The binder covers two exposed strands of a DUF2057 domain-containing protein from Shewanella, along with their flanking loops and a small neighbouring patch. This surface offers free backbone hydrogen-bonding groups amid a mix of hydrophobic, polar and charged side chains.

Target sequence: MYRGILLAIGLVASGVSLADDFQVSSQITLQDELLGTPTLLVNQAQAEYVMLGEQYRFSVNVTQHNEAQVLVDFSLSGKGYDTQSQVLIDLDKAVVLDFDDQQFRFLINKVSG

Starting binder, a 63-residue minibinder: EERIRFNLVEFTEEEAERGRAEFRRYLASGEARLILFNWTEDRRRGRRRGAAVLVAEAEAEAQ

Predicted structure:
Amino acid sequence: MYRGILLAIGLVASGVSLADDFQVSSQITLQDELLGTPTLLVNQAQAEYVMLGEQYRFSVNVTQHNEAQVLVDFSLSGKGYDTQSQVLIDLDKAVVLDFDDQQFRFLINKVSG
Amino acid sequence: EERIRFNLVEFTEEEAERGRAEFRRYLASGEARLILFNWTEDRRRGRRRGAAVLVAEAEAEAQ
């Protein structure tokens, strides 16, 4: 990822086609163990976060679906377990997604809103 | 605040592909309110589980 190149080259680029950023506040539990509570800024690219000494990796991408909803693509991997999910949820509204032994609490806010 | 529970079941890759296609179709329709697709692998047991859950609400969004 070339973060510094845009600063150095000075085509400030036209953020004209920038997608909005999202703040993802999350709480992630697997098999009754809290893995982490990452708060991530997601700027068009997939964000990744490692937990519990790198035993688990959480990744998330957020796409605005309409004015009130986002499509959240997220995954959790580690210790032989791998899950991938796509969910459509409301912005600015905390939700807890519970499946089997996995629990994800998400609150997603649009940063530039 | 709101808690939404999904039951995962074992499914084949063909079932997963159909579920993903249905998820995409509802997503593209613009009429879905809450939908989820999940695919979970447990490599220690060699099993795949998932859900395709559609809570379609006819909340219209103006085109």

The structures and binding effects described here are computed, not measured, and may be mistaken.

The binder's first strand pairs with target Val96 and Asp98, its second runs along target Asp82 to Leu88, and its helix rests on target His65, Leu71, Gln86 and Leu88. Each step makes substitutions in the parent, the best binder so far.

Arg5Ala, Leu8Phe and Ile35Asp together underperform badly in silico. Binder Arg5 loses the charge that pairs it with target Asp98, loop residue Leu8 grows bulkier against target Phe99 and Asp100, and a carboxylate replaces the side chain lying on target Leu88. No reliable pose emerges, and any of the three could be responsible.

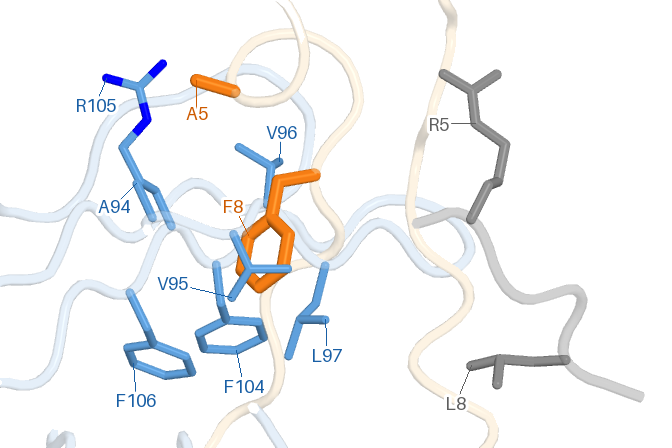
Leu8Phe and Arg5Ala overlaid on the parent's pose near target Val95, Leu97 and Phe104, with old side chains gray, new ones orange and target residues blue. Throughout, dashed lines are the polar contacts of just the one model drawn; the text follows the consensus of the predictions, so the two can differ.

With Asn38Gln and Asp42Arg, predicted binding is reduced. On the binder's second strand, Asn38 hydrogen-bonds to target Thr83 and Ser85 and touches Phe99, while Asp42 lies against target Tyr81. A longer amide may overshoot those hydroxyls, but the placement is uncertain and the charge reversal could matter as much.

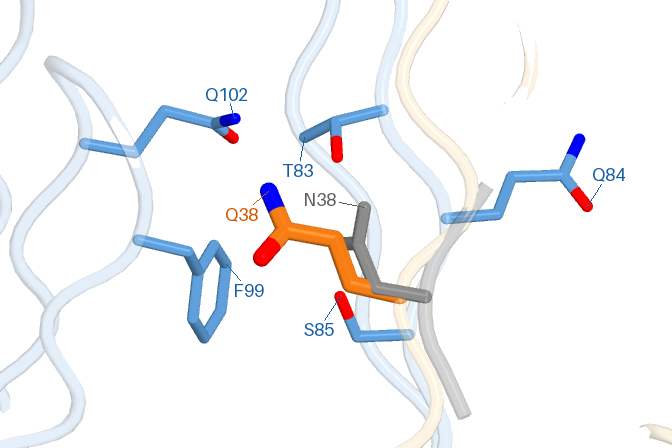
Asn38Gln on the parent's pose, with target Thr83, Ser85, Phe99 and Gln102.

Glu1Arg with Phe23Pro falls far below the parent in silico and cannot be placed with confidence. The binder's terminal Glu1 touches target Ala94, and its Phe23 covers target Leu71 and Gln86. Proline probably disturbs the helix at position 23, though it is not tested alone.

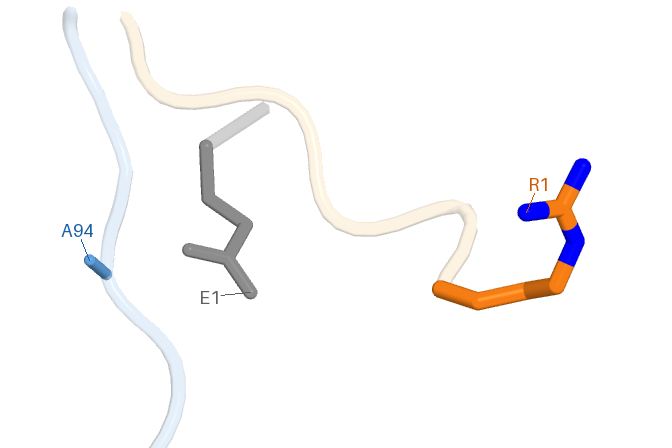
Glu1Arg on the parent's pose, beside target Ala94.

Predicted binding drops with Arg24Phe, Leu34Asp and Arg49Met. In the parent, helical Arg24 has no consistent partner, Leu34 grazes target Val87, Leu88 and Ile89, and third-strand Arg49 forms a salt bridge with target Asp100. Losing that pair or putting charge beside hydrophobic residues could explain the ill-defined complex.

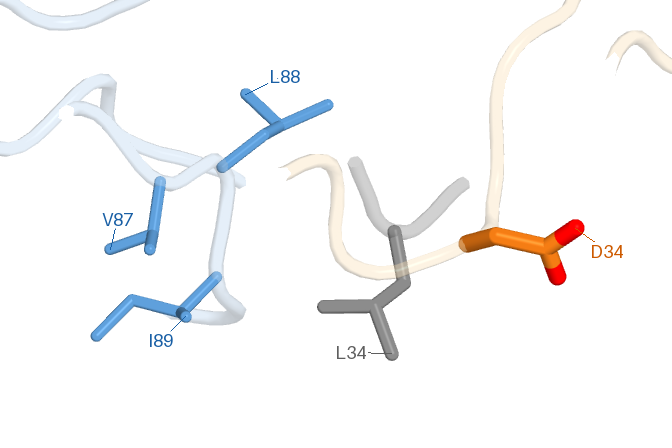
Leu34Asp near target Val87, Leu88 and Ile89.

Ile35Ala outperforms the parent in silico. This second-strand position keeps its backbone hydrogen bond with target Leu88 but gives up the side-chain packing there. Binder Leu36 now reaches target Leu97, and binder Arg44 meets target Lys79, so the smaller residue may let the strand settle more closely. Ala35 is carried forward.

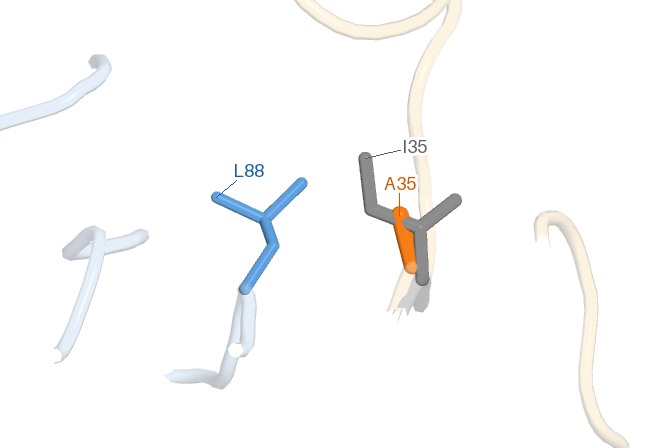
Ile35Ala beside target Leu88.

Leu8Met sharply reduces predicted binding. The parent's leucine sits against target Phe99 and Asp100, and the variant has no dependable pose. Methionine is similarly hydrophobic, only more flexible, and the contacts do not explain so large a loss.

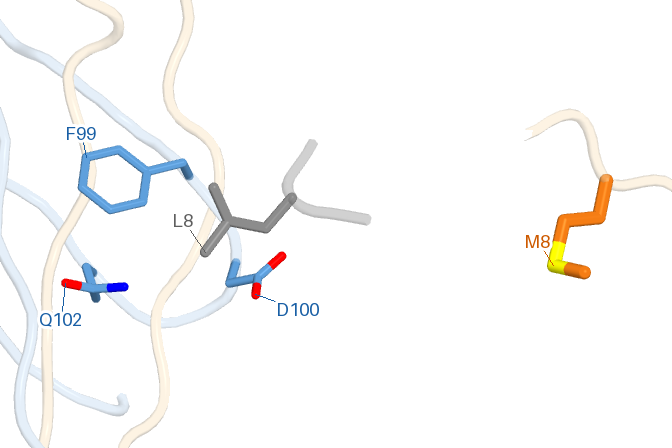
Leu8Met on the parent's pose, with target Phe99, Asp100 and Gln102.

The combination of Arg3Met, Leu36Met and Arg44Lys also underperforms heavily in silico, leaving the docking unresolved. Binder Arg3 lies over target Val96 and pairs with Asp98, binder Leu36 contacts target Val87 and Leu97, and binder Arg44 hydrogen-bonds to the backbone of target Lys79. Methionine cannot make the salt bridge, one plausible cost among several.

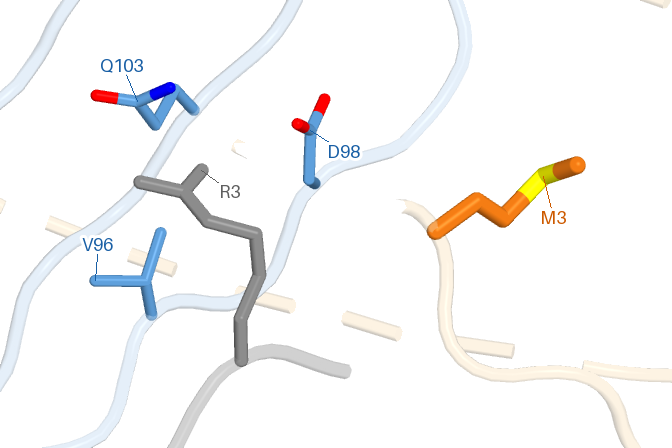
Arg3Met on the parent's pose, with target Val96, Asp98 and Gln103.

Phe37Thr alone brings a large fall in predicted binding, with no clear pose. The parent's Phe37 engages target Gln86 through backbone hydrogen bonding, which threonine could also provide. The ring may instead support the binder's own fold, something the interface contacts cannot establish.

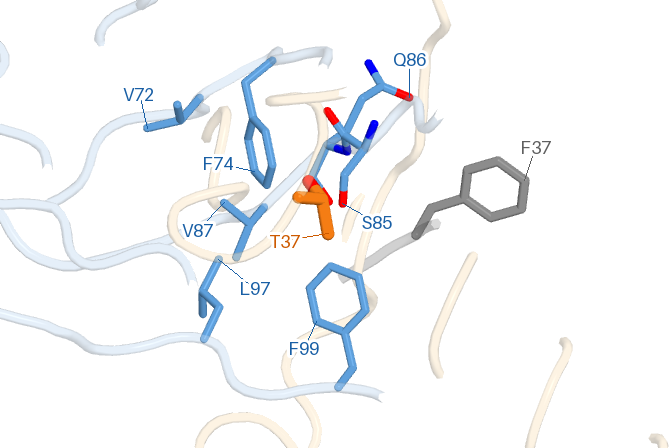
Phe37Thr on the parent's pose, with target Ser85, Gln86, Val87 and Phe99.

For Arg3Glu, predicted binding is greatly reduced. The parent's salt bridge to target Asp98 becomes impossible, and no convincing pose remains. Repulsion between carboxylates is a likely contributor, and the loss of positive charge is shared with the earlier methionine variant.

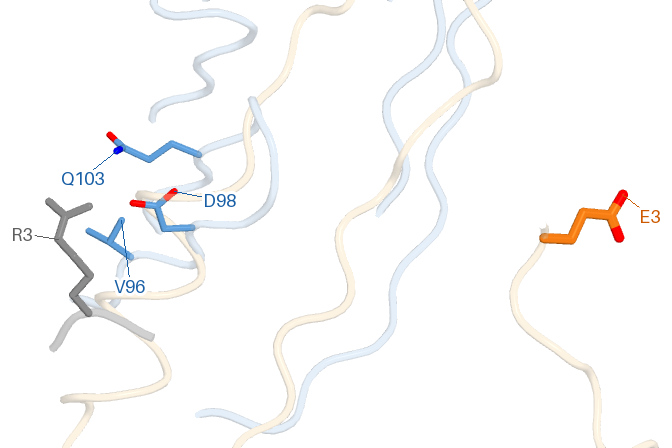
Arg3Glu on the parent's pose, with target Val96, Asp98 and Gln103.

Leu27Met, Phe37Tyr and Glu41Lys underperform by a wide margin in silico. The helix uses Leu27 to cover target His65, Leu71 and Leu88, while binder positions 37 and 41 pair through their backbones with target Gln86 and Asp82. Lysine might seem suited to that aspartate, yet the variant finds no settled placement, and the effects cannot be separated.

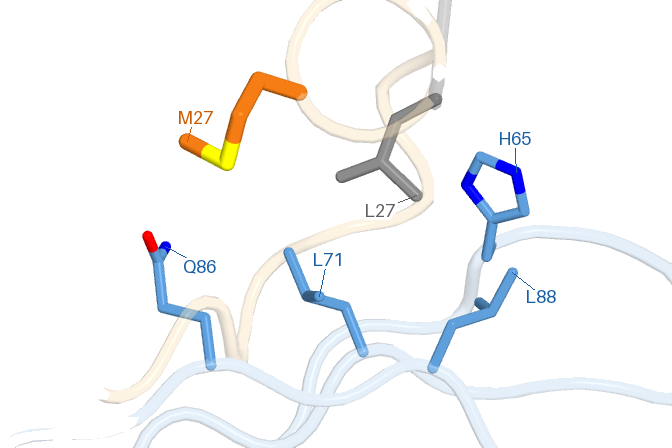
Leu27Met on the parent's pose, with target His65, Leu71, Gln86 and Leu88.

Arg33Ser with Trp39Tyr leaves predicted binding much reduced and the pose uncertain. Both second-strand residues bond through their main chains in the parent, Arg33 to target Gln69 and Trp39 to target Gln84. Those contacts give no obvious reason for the loss.

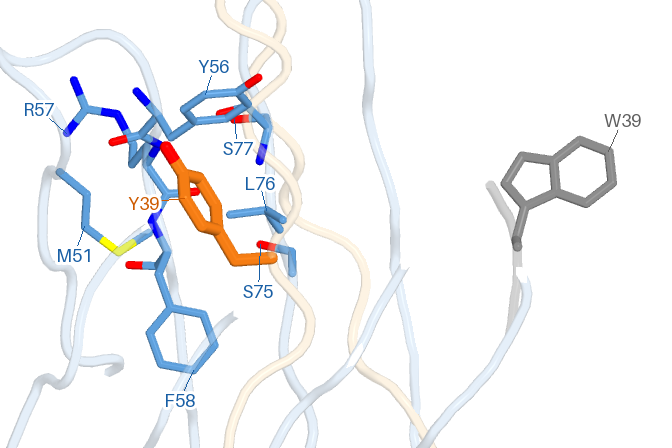
Trp39Tyr on the parent's pose, with target Tyr56, Phe58 and Leu76.

Leu36Ala, Phe37Met and Glu41Ala fall well short of the parent in silico, again without a trustworthy pose. Alanine at 36 is probably too short to reach target Val87 and Leu97, and position 37 loses its ring opposite target Gln86. Position 41 contributes only backbone pairing with target Asp82, making it a less obvious suspect.

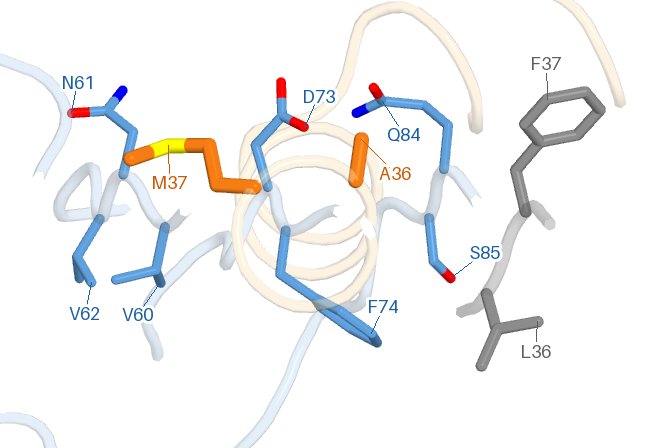
Leu36Ala and Phe37Met on the parent's pose, with target Phe74, Gln84 and Ser85.

Predicted binding is steeply reduced by Ile4Asn and Arg43Thr. Binder Ile4 nestles against target Val95 and Leu97 while its backbone pairs with Val96 and Asp98, and binder Arg43 meets target Gly80 in a loop. An amide on that hydrophobic patch may be the problem, though the variant yields no firm structure to check.

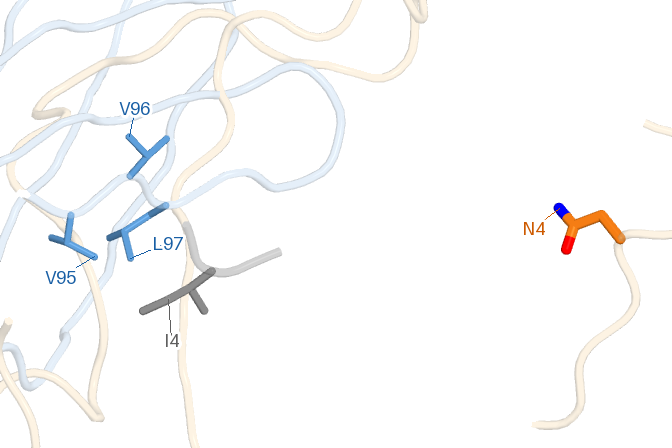
Ile4Asn on the parent's pose, with target Val95, Val96 and Leu97.

Phe23Leu, Trp39Tyr and Glu41Thr together improve predicted binding. Binder Leu23 keeps contact with target Gln86 but no longer reaches Leu71, and Tyr39 and Thr41 preserve the pairing with target Gln84 and Asp82. Binder Thr40 picks up a hydrogen bond to target Gln102, while binder Leu36 slips off target Leu97. Threonine suits strands and removes a negative charge near Asp82, but the earlier lysine and alanine variants removed it too, so no single substitution earns the credit. All three enter the parent, showing that Tyr39 is tolerated in this company.

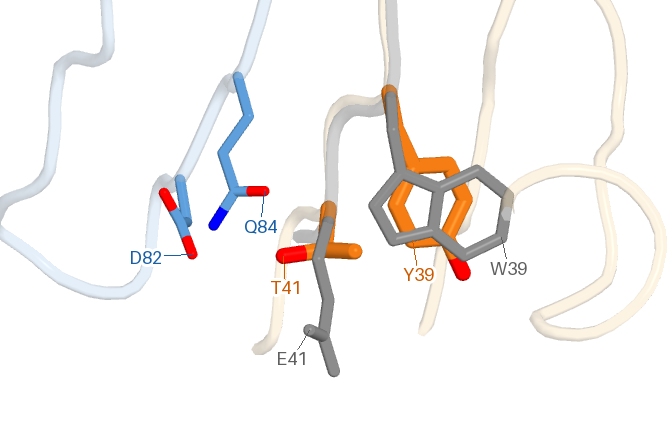
Glu41Thr and Trp39Tyr with target Asp82 and Gln84.

Leu8Met, Ala32Pro and Phe37Leu markedly underperform in silico. Here the complex stays well defined: binder Met8 still touches target Phe99 and Asp100, Pro32 turns glancing loop contacts into packing on target His65 and Leu88, and Leu37 keeps the backbone bonds to target Ser85 and Gln86. Binder Phe6 even gains target Leu97. The contacts do not account for the drop, although every variant lacking Phe37 has fared poorly.

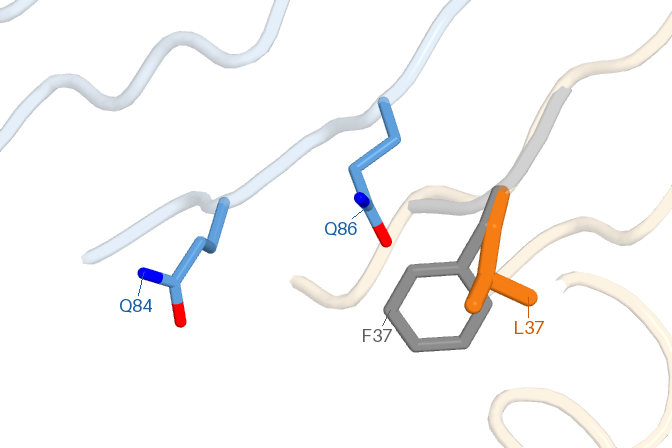
Phe37Leu with target Gln84 and Gln86.

Pairing Leu8Met with Leu34Phe outperforms the parent in silico. Binder Met8 retains leucine's partners, and Phe34 rests on target Val87, where leucine had no steady contact. Binder Phe6 again reaches target Leu97, Asn38 trades target Thr83 for Ser85, and Thr40 stops packing on Thr83. The added hydrophobic contact at 34 is an attractive explanation, given methionine's earlier results, but phenylalanine is never tested alone. Both substitutions are kept.

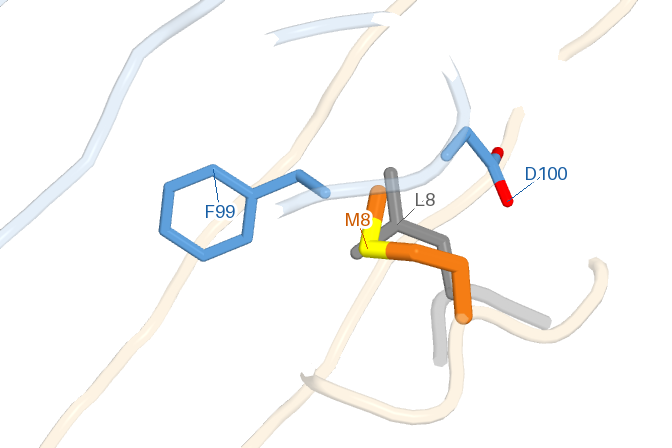
Leu8Met with target Phe99 and Asp100.

With Asp42Asn, predicted binding is strongly reduced and the pose becomes unreliable. The parent's aspartate lies against target Tyr81, and asparagine is nearly the same shape. Since the arginine variant also lost ground, the negative charge may matter, although no target salt bridge explains why.

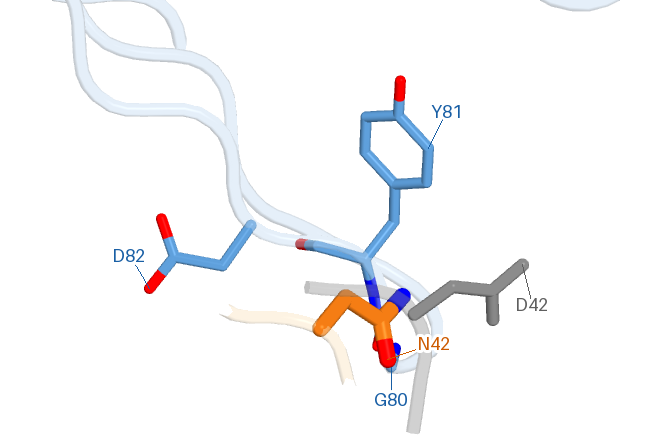
Asp42Asn on the parent's pose, with target Gly80, Tyr81 and Asp82.

The best design overall carries Leu8Met, Phe23Leu, Leu34Phe, Ile35Ala, Trp39Tyr and Glu41Thr. It has a confidently modelled interface and far outperforms the starting binder in silico.

Final sequence: EERIRFNMVEFTEEEAERGRAELRRYLASGEARFALFNYTTDRRRGRRRGAAVLVAEAEAEAQ

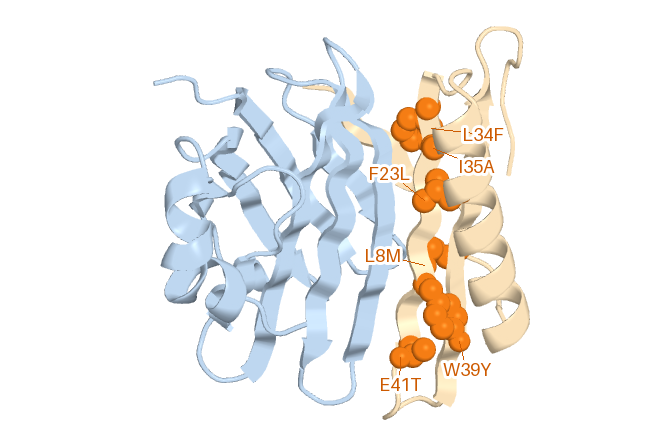
The whole final complex, with the target pale blue, the binder pale orange and side chains that differ from the start as orange spheres.

The predictions favor a binder that pairs its backbone with both target strands, at Asp82, Gln84, Gln86 and Leu88 and at Val96 and Asp98. Hydrophobic side chains at binder positions 4, 6, 8, 34 and 36 cover target Val87, Leu97 and Phe99, while binder Leu27 covers the His65, Leu71 and Leu88 patch. Position 35 does better with alanine than with isoleucine. Small polar residues at 38 and 40 suit target Thr83, Ser85 and Gln102, and arginines at 5 and 49 complement target Asp98 and Asp100.

The clearest things to avoid, from single substitutions, are an acid at binder position 3, threonine in place of Phe37 and asparagine in place of Asp42. Grouped substitutions argue more tentatively against proline in the helix and polar residues at 4, 34 or 35. Methionine at 8 appears acceptable only in some contexts, so even conservative changes need judging in the design that will carry them.